Interviewer: The target is the PABC domain of Arabidopsis thaliana polyadenylate-binding protein 3: PISKLTSSLASASPADRTRMLGEQLYPLVERHEPLHVAKVTGMLLEMDQAEILHLMESPEALKSKVSEALDVLRLSVD

The starting antibody Fv, numbered sequentially along each chain, is: VH: QITLKESGPTLVKPTQTLTLTCTFSGFSLDDPDVQLSWIRQPPGKALEWLASIFYNDITLYNPSLKSRLTVTKDTSKNQVVLTMTNMDPVDTATYYCARFHDRSAPYWGQGTLVTVSS VL: DIQMTQSPSSLSTSVGDRVTITCRASQDIYTVLAWYQQKPGKAPKLLIYDATSLESGVASRFSGSGSGTDFTFTISSLQPEDVATYFCQQRLGGRITFGQGTKLEIK

Designer: Every structure and outcome here is predicted, and none rests on a binding measurement.

Interviewer: The first trial changes VH tyrosine 55 to arginine, VH asparagine 56 to aspartate and VL leucine 92 to proline. The VH pair brushes the target around Ala38 and Gly42, and the leucine rests on target Pro34 and Leu35. What happens?

Designer: The variant comes out far behind in the prediction, with no reliable pose. Proline may distort its loop, though any of the three could be responsible. The starting design remains our template, the running best.

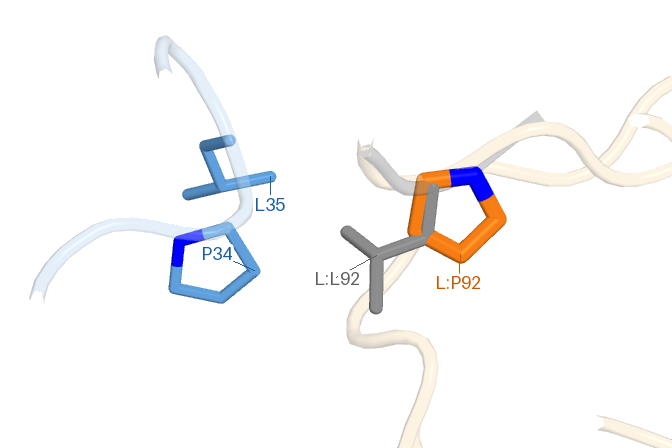
VL leucine 92 to proline by target Pro34 and Leu35, with the old side chain gray, the new orange and the target blue. These views use one predicted model apiece and draw its polar contacts as dashes; a bond that most other predictions lack is treated as absent in the text.

Interviewer: Next, in VL, come tyrosine 30 to tryptophan, valine 32 to tryptophan and glycine 93 to leucine. What do the originals touch?

Designer: The tyrosine lies against target Pro34 and Leu35, the valine grazes Leu35, and the glycine backbone hydrogen-bonds to target Tyr26 and Pro34. The edits are predicted to destabilize the complex greatly. No clear pose emerges, perhaps because the added bulk cannot fit.

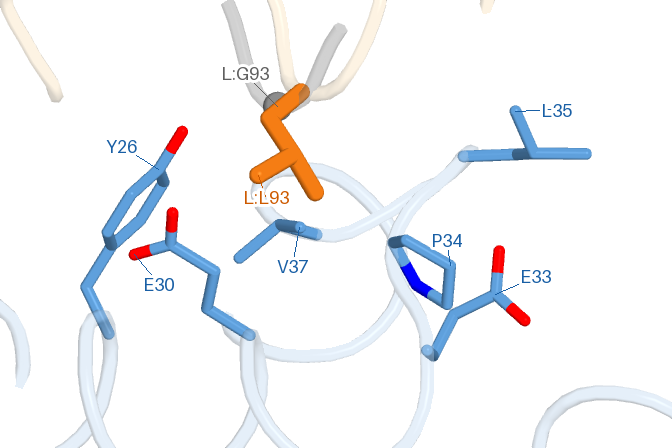
VL glycine 93 to leucine near target Tyr26 and Pro34.

Interviewer: What about VH histidine 101 to asparagine with VL glycine 94 to phenylalanine? The histidine has no lasting target contact, and the glycine just reaches target Tyr26.

Designer: That pair is far inferior by the score, and its placement is uncertain. Glycine permits backbone turns that other residues resist, which CDR-L3 may need.

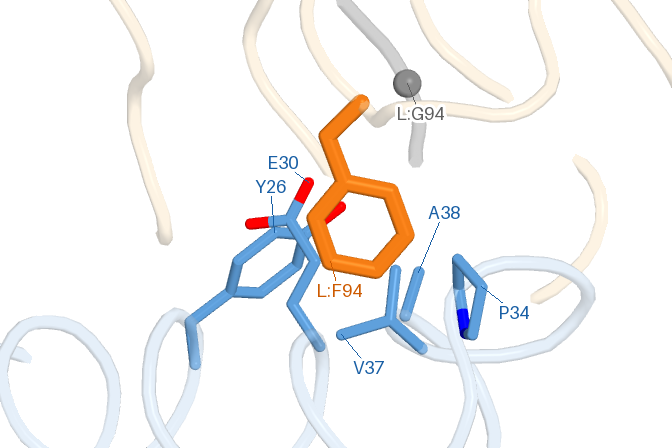
VL glycine 94 to phenylalanine near target Tyr26 and Val37.

Interviewer: Now VH takes aspartate 57 to leucine and aspartate 102 to glutamine. The first has no regular target partner, while the second forms a salt bridge with target Lys39.

Designer: These edits are predicted to boost binding, and both enter the template. VH Leu57 meets target Ala15, and VH Gln102 hydrogen-bonds to target His36. VH Tyr55 also settles against target Gly42, whose backbone bonds to VH Asn56. A closer CDR-H2 fit may outweigh the lost bridge, but neither edit is tested alone.

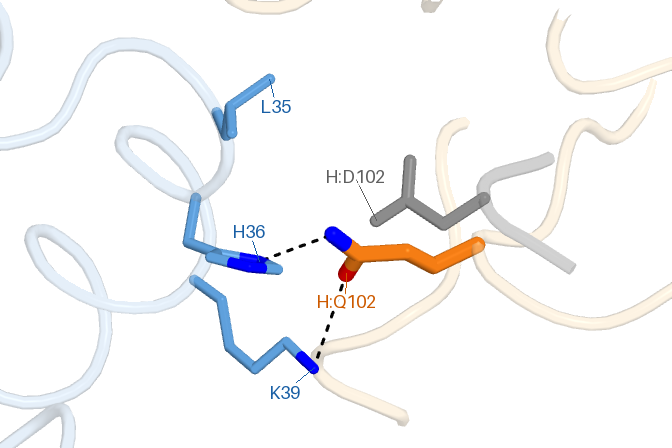
VH aspartate 102 to glutamine beside target His36 and Lys39.

Interviewer: How do VH arginine 103 to tyrosine and VL leucine 92 to tyrosine fare? The arginine has no stable hold on the target, and the leucine covers target Pro34 and Leu35.

Designer: They are predicted to diminish binding sharply, and no dependable pose remains. That nonpolar patch may accommodate leucine more easily than a large ring.

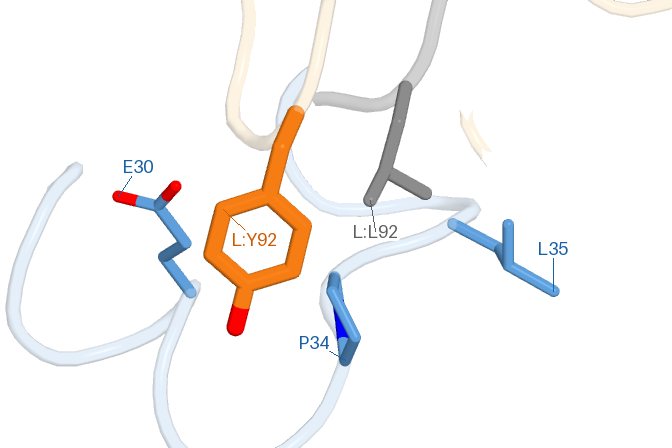
VL leucine 92 to tyrosine by target Pro34 and Leu35.

Interviewer: Take VH glutamine 102 to tyrosine and VL arginine 95 to histidine. The glutamine bonds to target His36, and the arginine pairs with target Glu30.

Designer: The prediction puts this far behind the template. The pose is unresolved, but histidine is shorter than arginine and mostly neutral, so it probably cannot keep the salt bridge.

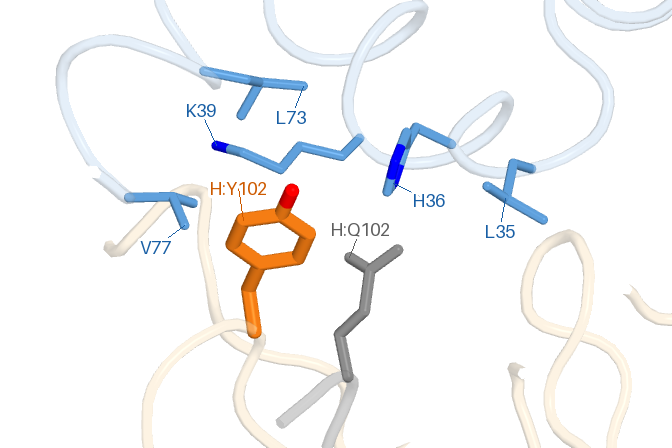
VH glutamine 102 to tyrosine near target Leu35, His36 and Lys39.

Interviewer: Then come VH proline 32 to glycine, VH aspartate 33 to serine and VL glycine 93 to arginine. What is there now?

Designer: The proline leans on target Lys39, the aspartate pairs with its charge, and the glycine bonds to target Tyr26 and Pro34. By the score, the variant is greatly inferior. It finds no convincing position, possibly because two anchoring sites change at once.

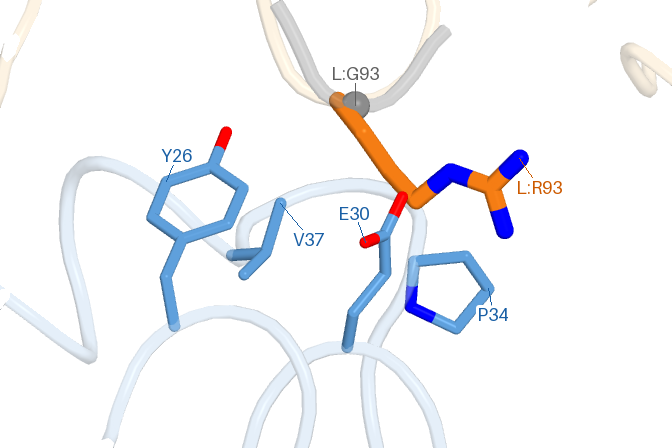
VL glycine 93 to arginine near target Tyr26, Glu30 and Pro34.

Interviewer: And VH leucine 57 to tryptophan with VL valine 32 to tyrosine? The leucine sits on target Ala15, and the valine skims target Leu35.

Designer: Together they are predicted to destabilize the complex severely. Crowding is plausible, though there is no trustworthy pose to show it.

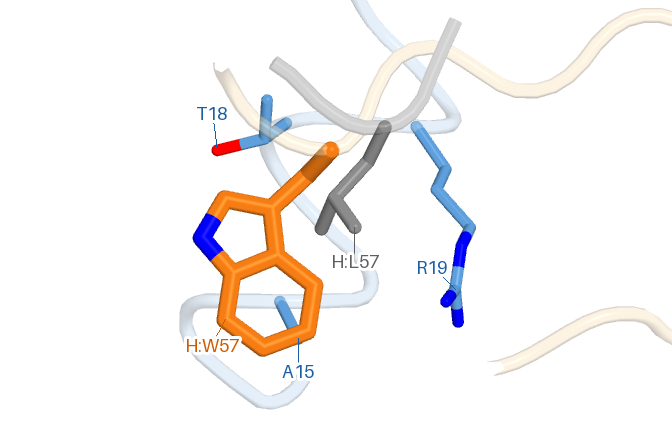
VH leucine 57 to tryptophan by target Ala15, Thr18 and Arg19.

Interviewer: Suppose VL takes glycine 93 to aspartate and glycine 94 to asparagine. The first bonds to target Tyr26 and Pro34, and the second grazes that tyrosine.

Designer: This comes out far behind in the prediction, without a settled pose. Only the glycines change, so at least one seems important, perhaps for a tight turn. The aspartate might also repel target Glu30.

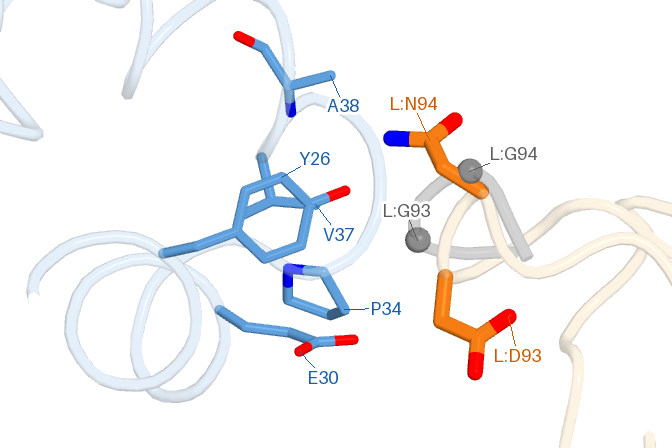
VL glycine 93 to aspartate and glycine 94 to asparagine near target Tyr26 and Glu30.

Interviewer: The next trial edits VH: phenylalanine 54 to leucine, asparagine 56 to histidine and histidine 101 to asparagine. The phenylalanine contacts target Ala38, the asparagine bonds to the target Gly42 backbone, and the histidine has no persistent contact.

Designer: It is superior by the score and becomes the template. VH Leu54 lies against target Tyr26, and VH His56 against target Thr18 and Leu45. VH Ile58 trades target Thr41 and Leu45 for Gly22 and Glu23, the VH Thr59 backbone bonds to that glutamate, and VH Leu57 leaves target Ala15. This reseating of CDR-H2 probably helps, although VH Asn101, still without a target partner, could contribute indirectly.

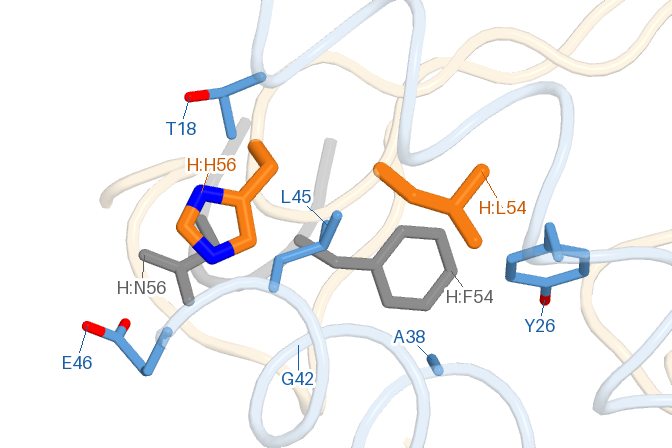
VH asparagine 56 to histidine and phenylalanine 54 to leucine among target Thr18, Tyr26 and Leu45.

Interviewer: What if VH reverts histidine 56 to asparagine and leucine 57 to aspartate? The histidine rests on target Thr18 and Leu45, and the leucine brushes target Arg19 and Glu23.

Designer: That is predicted to diminish binding greatly. The pose shifts, both new residues make only faint contact, and VH Ile58 and Thr59 lose their hold around target Gly22 and Glu23. The larger side chains may help seat the whole loop.

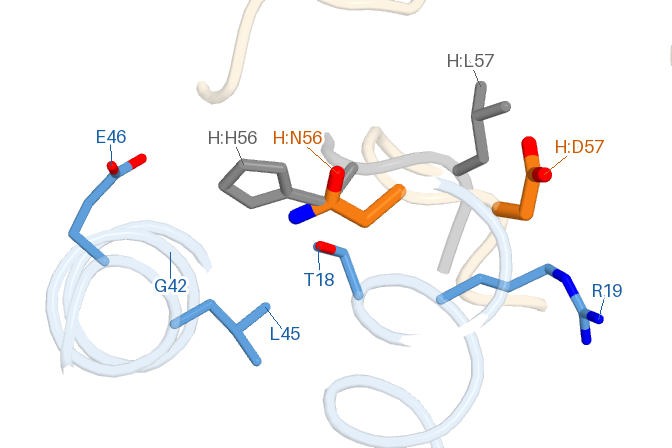
VH histidine 56 to asparagine and leucine 57 to aspartate near target Thr18, Arg19 and Leu45.

Interviewer: Consider VH tyrosine 55 to asparagine and VL glycine 94 to serine. The tyrosine covers target Gly42, and the glycine lightly meets target Tyr26.

Designer: The result is far inferior by the score, with no reliable placement. A glycine in a helix leaves a flat surface suited to a ring, so losing the tyrosine may hurt, as may stiffening CDR-L3.

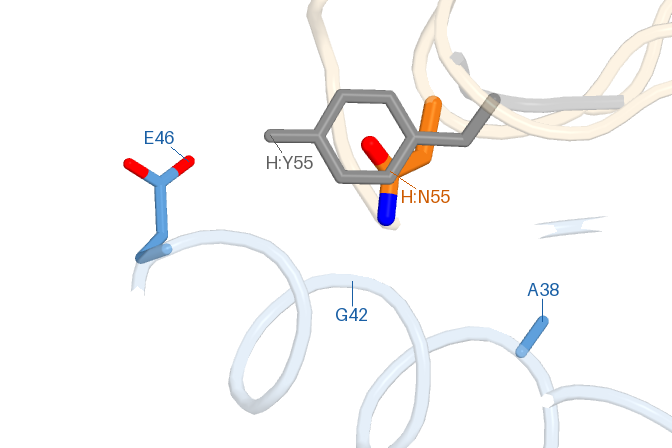
VH tyrosine 55 to asparagine by target Ala38 and Gly42.

Interviewer: How about VH leucine 57 to aspartate with VL glycine 94 to phenylalanine? Both touch the target only lightly, the leucine at Arg19 and Glu23, the glycine at Tyr26.

Designer: They land far behind in the prediction, and the pose is uncertain. Each has appeared in another losing combination, so I cannot separate their effects.

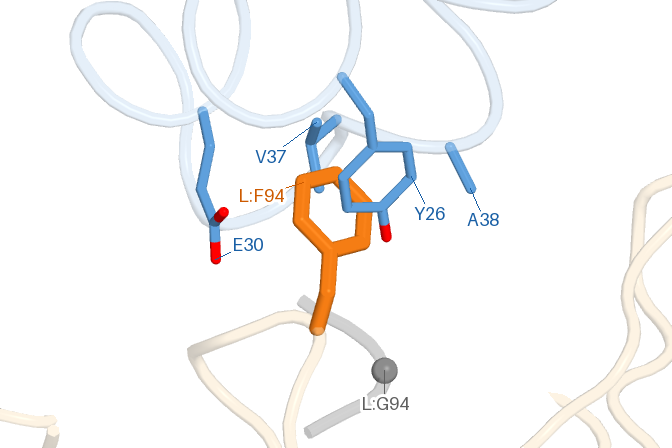
VL glycine 94 to phenylalanine near target Tyr26 and Ala38.

Interviewer: Next are VH histidine 56 to arginine and VH threonine 59 to lysine. The histidine contacts target Thr18 and Leu45, while the threonine bonds to target Glu23 through backbone and side chain.

Designer: The pair is predicted to destabilize the complex. VH Arg56 gains a salt bridge to target Glu46 and a bond to the target Gly42 backbone. However, VH Lys59 merely grazes target Arg19, and VH Ile58 moves from target Gly22 and Glu23 to Thr41. The new bonds apparently do not repay the lost grip on target Glu23.

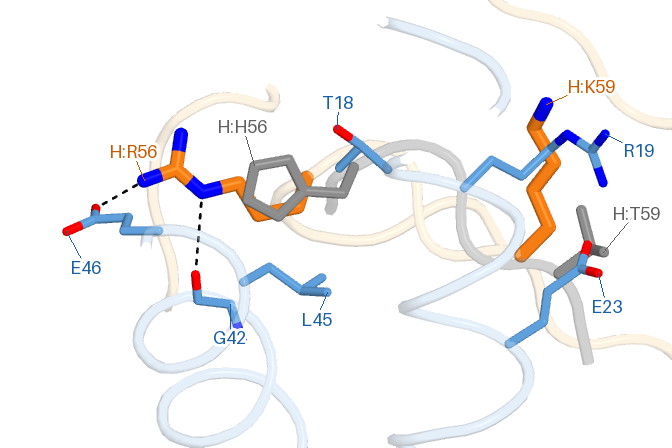
VH histidine 56 to arginine and threonine 59 to lysine near target Glu23, Gly42 and Glu46.

Interviewer: And VH leucine 54 to phenylalanine with VH histidine 56 to leucine? The originals sit on target Tyr26 and on target Thr18 and Leu45, respectively.

Designer: This is inferior to the template by the score. VH Leu56 keeps the histidine's partners and VL Gly93 regains a backbone bond to target Pro34, but VH Phe54 scarcely reaches target Tyr26 and Ala38. Looser packing there may be the cost.

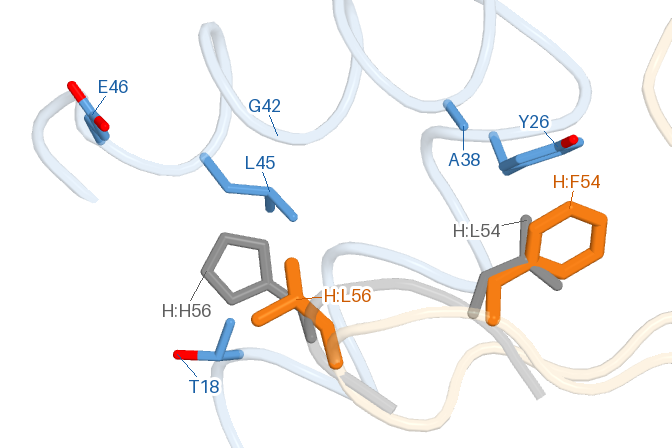
VH histidine 56 to leucine and leucine 54 to phenylalanine among target Thr18, Tyr26 and Leu45.

Interviewer: What of VH alanine 105 to proline and VH proline 106 to serine? Neither residue consistently touches the target.

Designer: The variant comes out ahead in the prediction, so the template takes both edits. The new residues make no lasting contact either, leaving the gain unexplained. Moving the proline might alter the shape of CDR-H3.

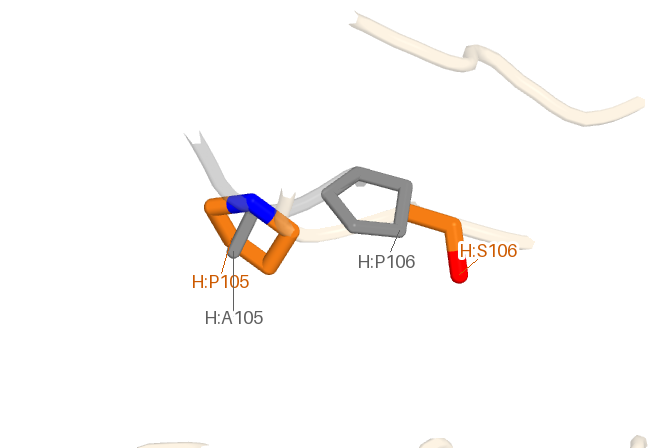
VH alanine 105 to proline and proline 106 to serine, with no target residue near enough to draw.

Interviewer: Now take VH threonine 59 to histidine and VL glycine 93 to methionine. The threonine bonds to target Glu23, and the glycine backbone to target Tyr26.

Designer: These are predicted to diminish binding steeply. No credible pose appears, perhaps because larger side chains disrupt both hydrogen-bonding sites.

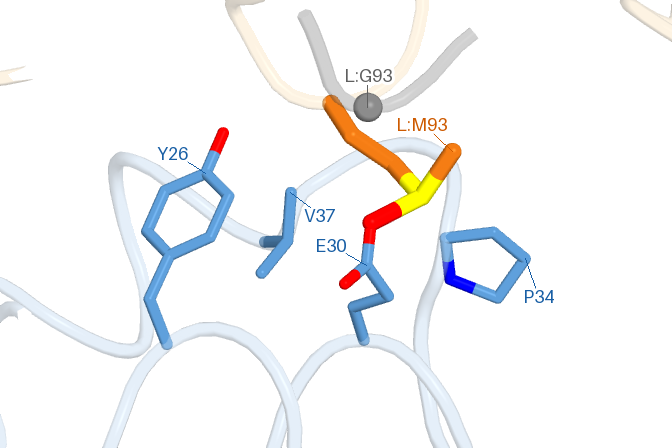
VL glycine 93 to methionine near target Tyr26 and Pro34.

Interviewer: What follows from VH isoleucine 58 to asparagine and VL glycine 93 to leucine? The isoleucine lies across target Gly22, Glu23 and Tyr26, and the glycine bonds to that tyrosine.

Designer: The design falls far behind in the prediction and docks differently. VH Asn58 meets target His54, while VL Leu93 lies among target residues including Met43, Leu44 and Met47 and bonds to target Lys65. The move suggests that the original fit is disrupted.

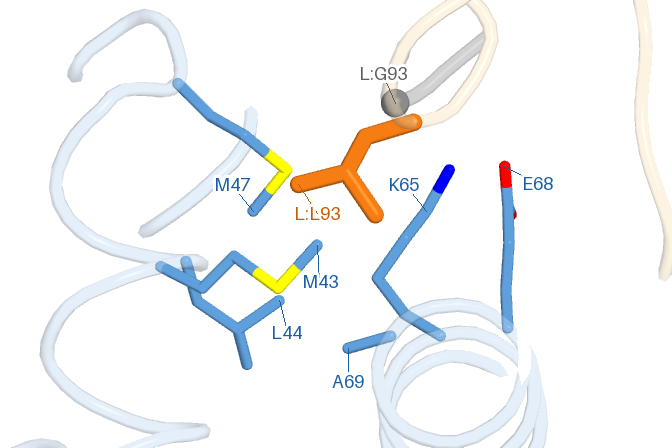
VL glycine 93 to leucine with target Met43, Leu44, Met47 and Lys65.

Interviewer: Which design is best overall?

Designer: It is the template carrying VH Leu54, His56, Leu57, Asn101, Gln102, Pro105 and Ser106, with VL unchanged: VH: QITLKESGPTLVKPTQTLTLTCTFSGFSLDDPDVQLSWIRQPPGKALEWLASILYHLITLYNPSLKSRLTVTKDTSKNQVVLTMTNMDPVDTATYYCARFNQRSPSYWGQGTLVTVSS VL: DIQMTQSPSSLSTSVGDRVTITCRASQDIYTVLAWYQQKPGKAPKLLIYDATSLESGVASRFSGSGSGTDFTFTISSLQPEDVATYFCQQRLGGRITFGQGTKLEIK

It is far superior to the start by the score, and its predicted interface is moderately confident.

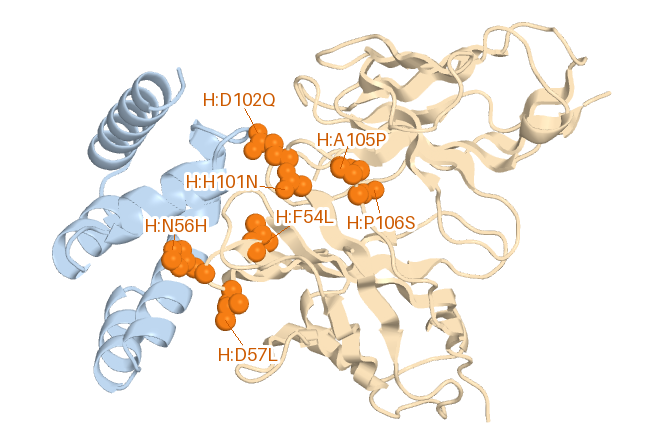
The final complex, with the target pale blue, the binder pale orange and side chains that differ from the start as orange spheres.

Interviewer: So what does this target want from a binder?

Designer: The predictions favor a largely nonpolar CDR-H2 against the target's helices. Aliphatic VH Leu54, Ile58 and Leu60 gather on target Tyr26, the VH Tyr55 ring covers target Gly42, and the VH His56 ring meets target Thr18 and Leu45. VH Leu57 and Pro32 rest on target Arg19 and Lys39, respectively, while small, polar VH Thr59 bonds to target Glu23. Salt bridges to target Lys39 appear dispensable.

In VL, they favor aromatic Tyr30 and aliphatic Leu92 on target Pro34 and Leu35, a backbone bond from VL Gly93 to target Tyr26, and positive VL Arg95 opposite target Glu30. They argue against replacing the CDR-L3 glycines, adding bulk to VL or giving up the bonds to target Glu23. Because the edits all come in groups, each single-position preference remains an inference.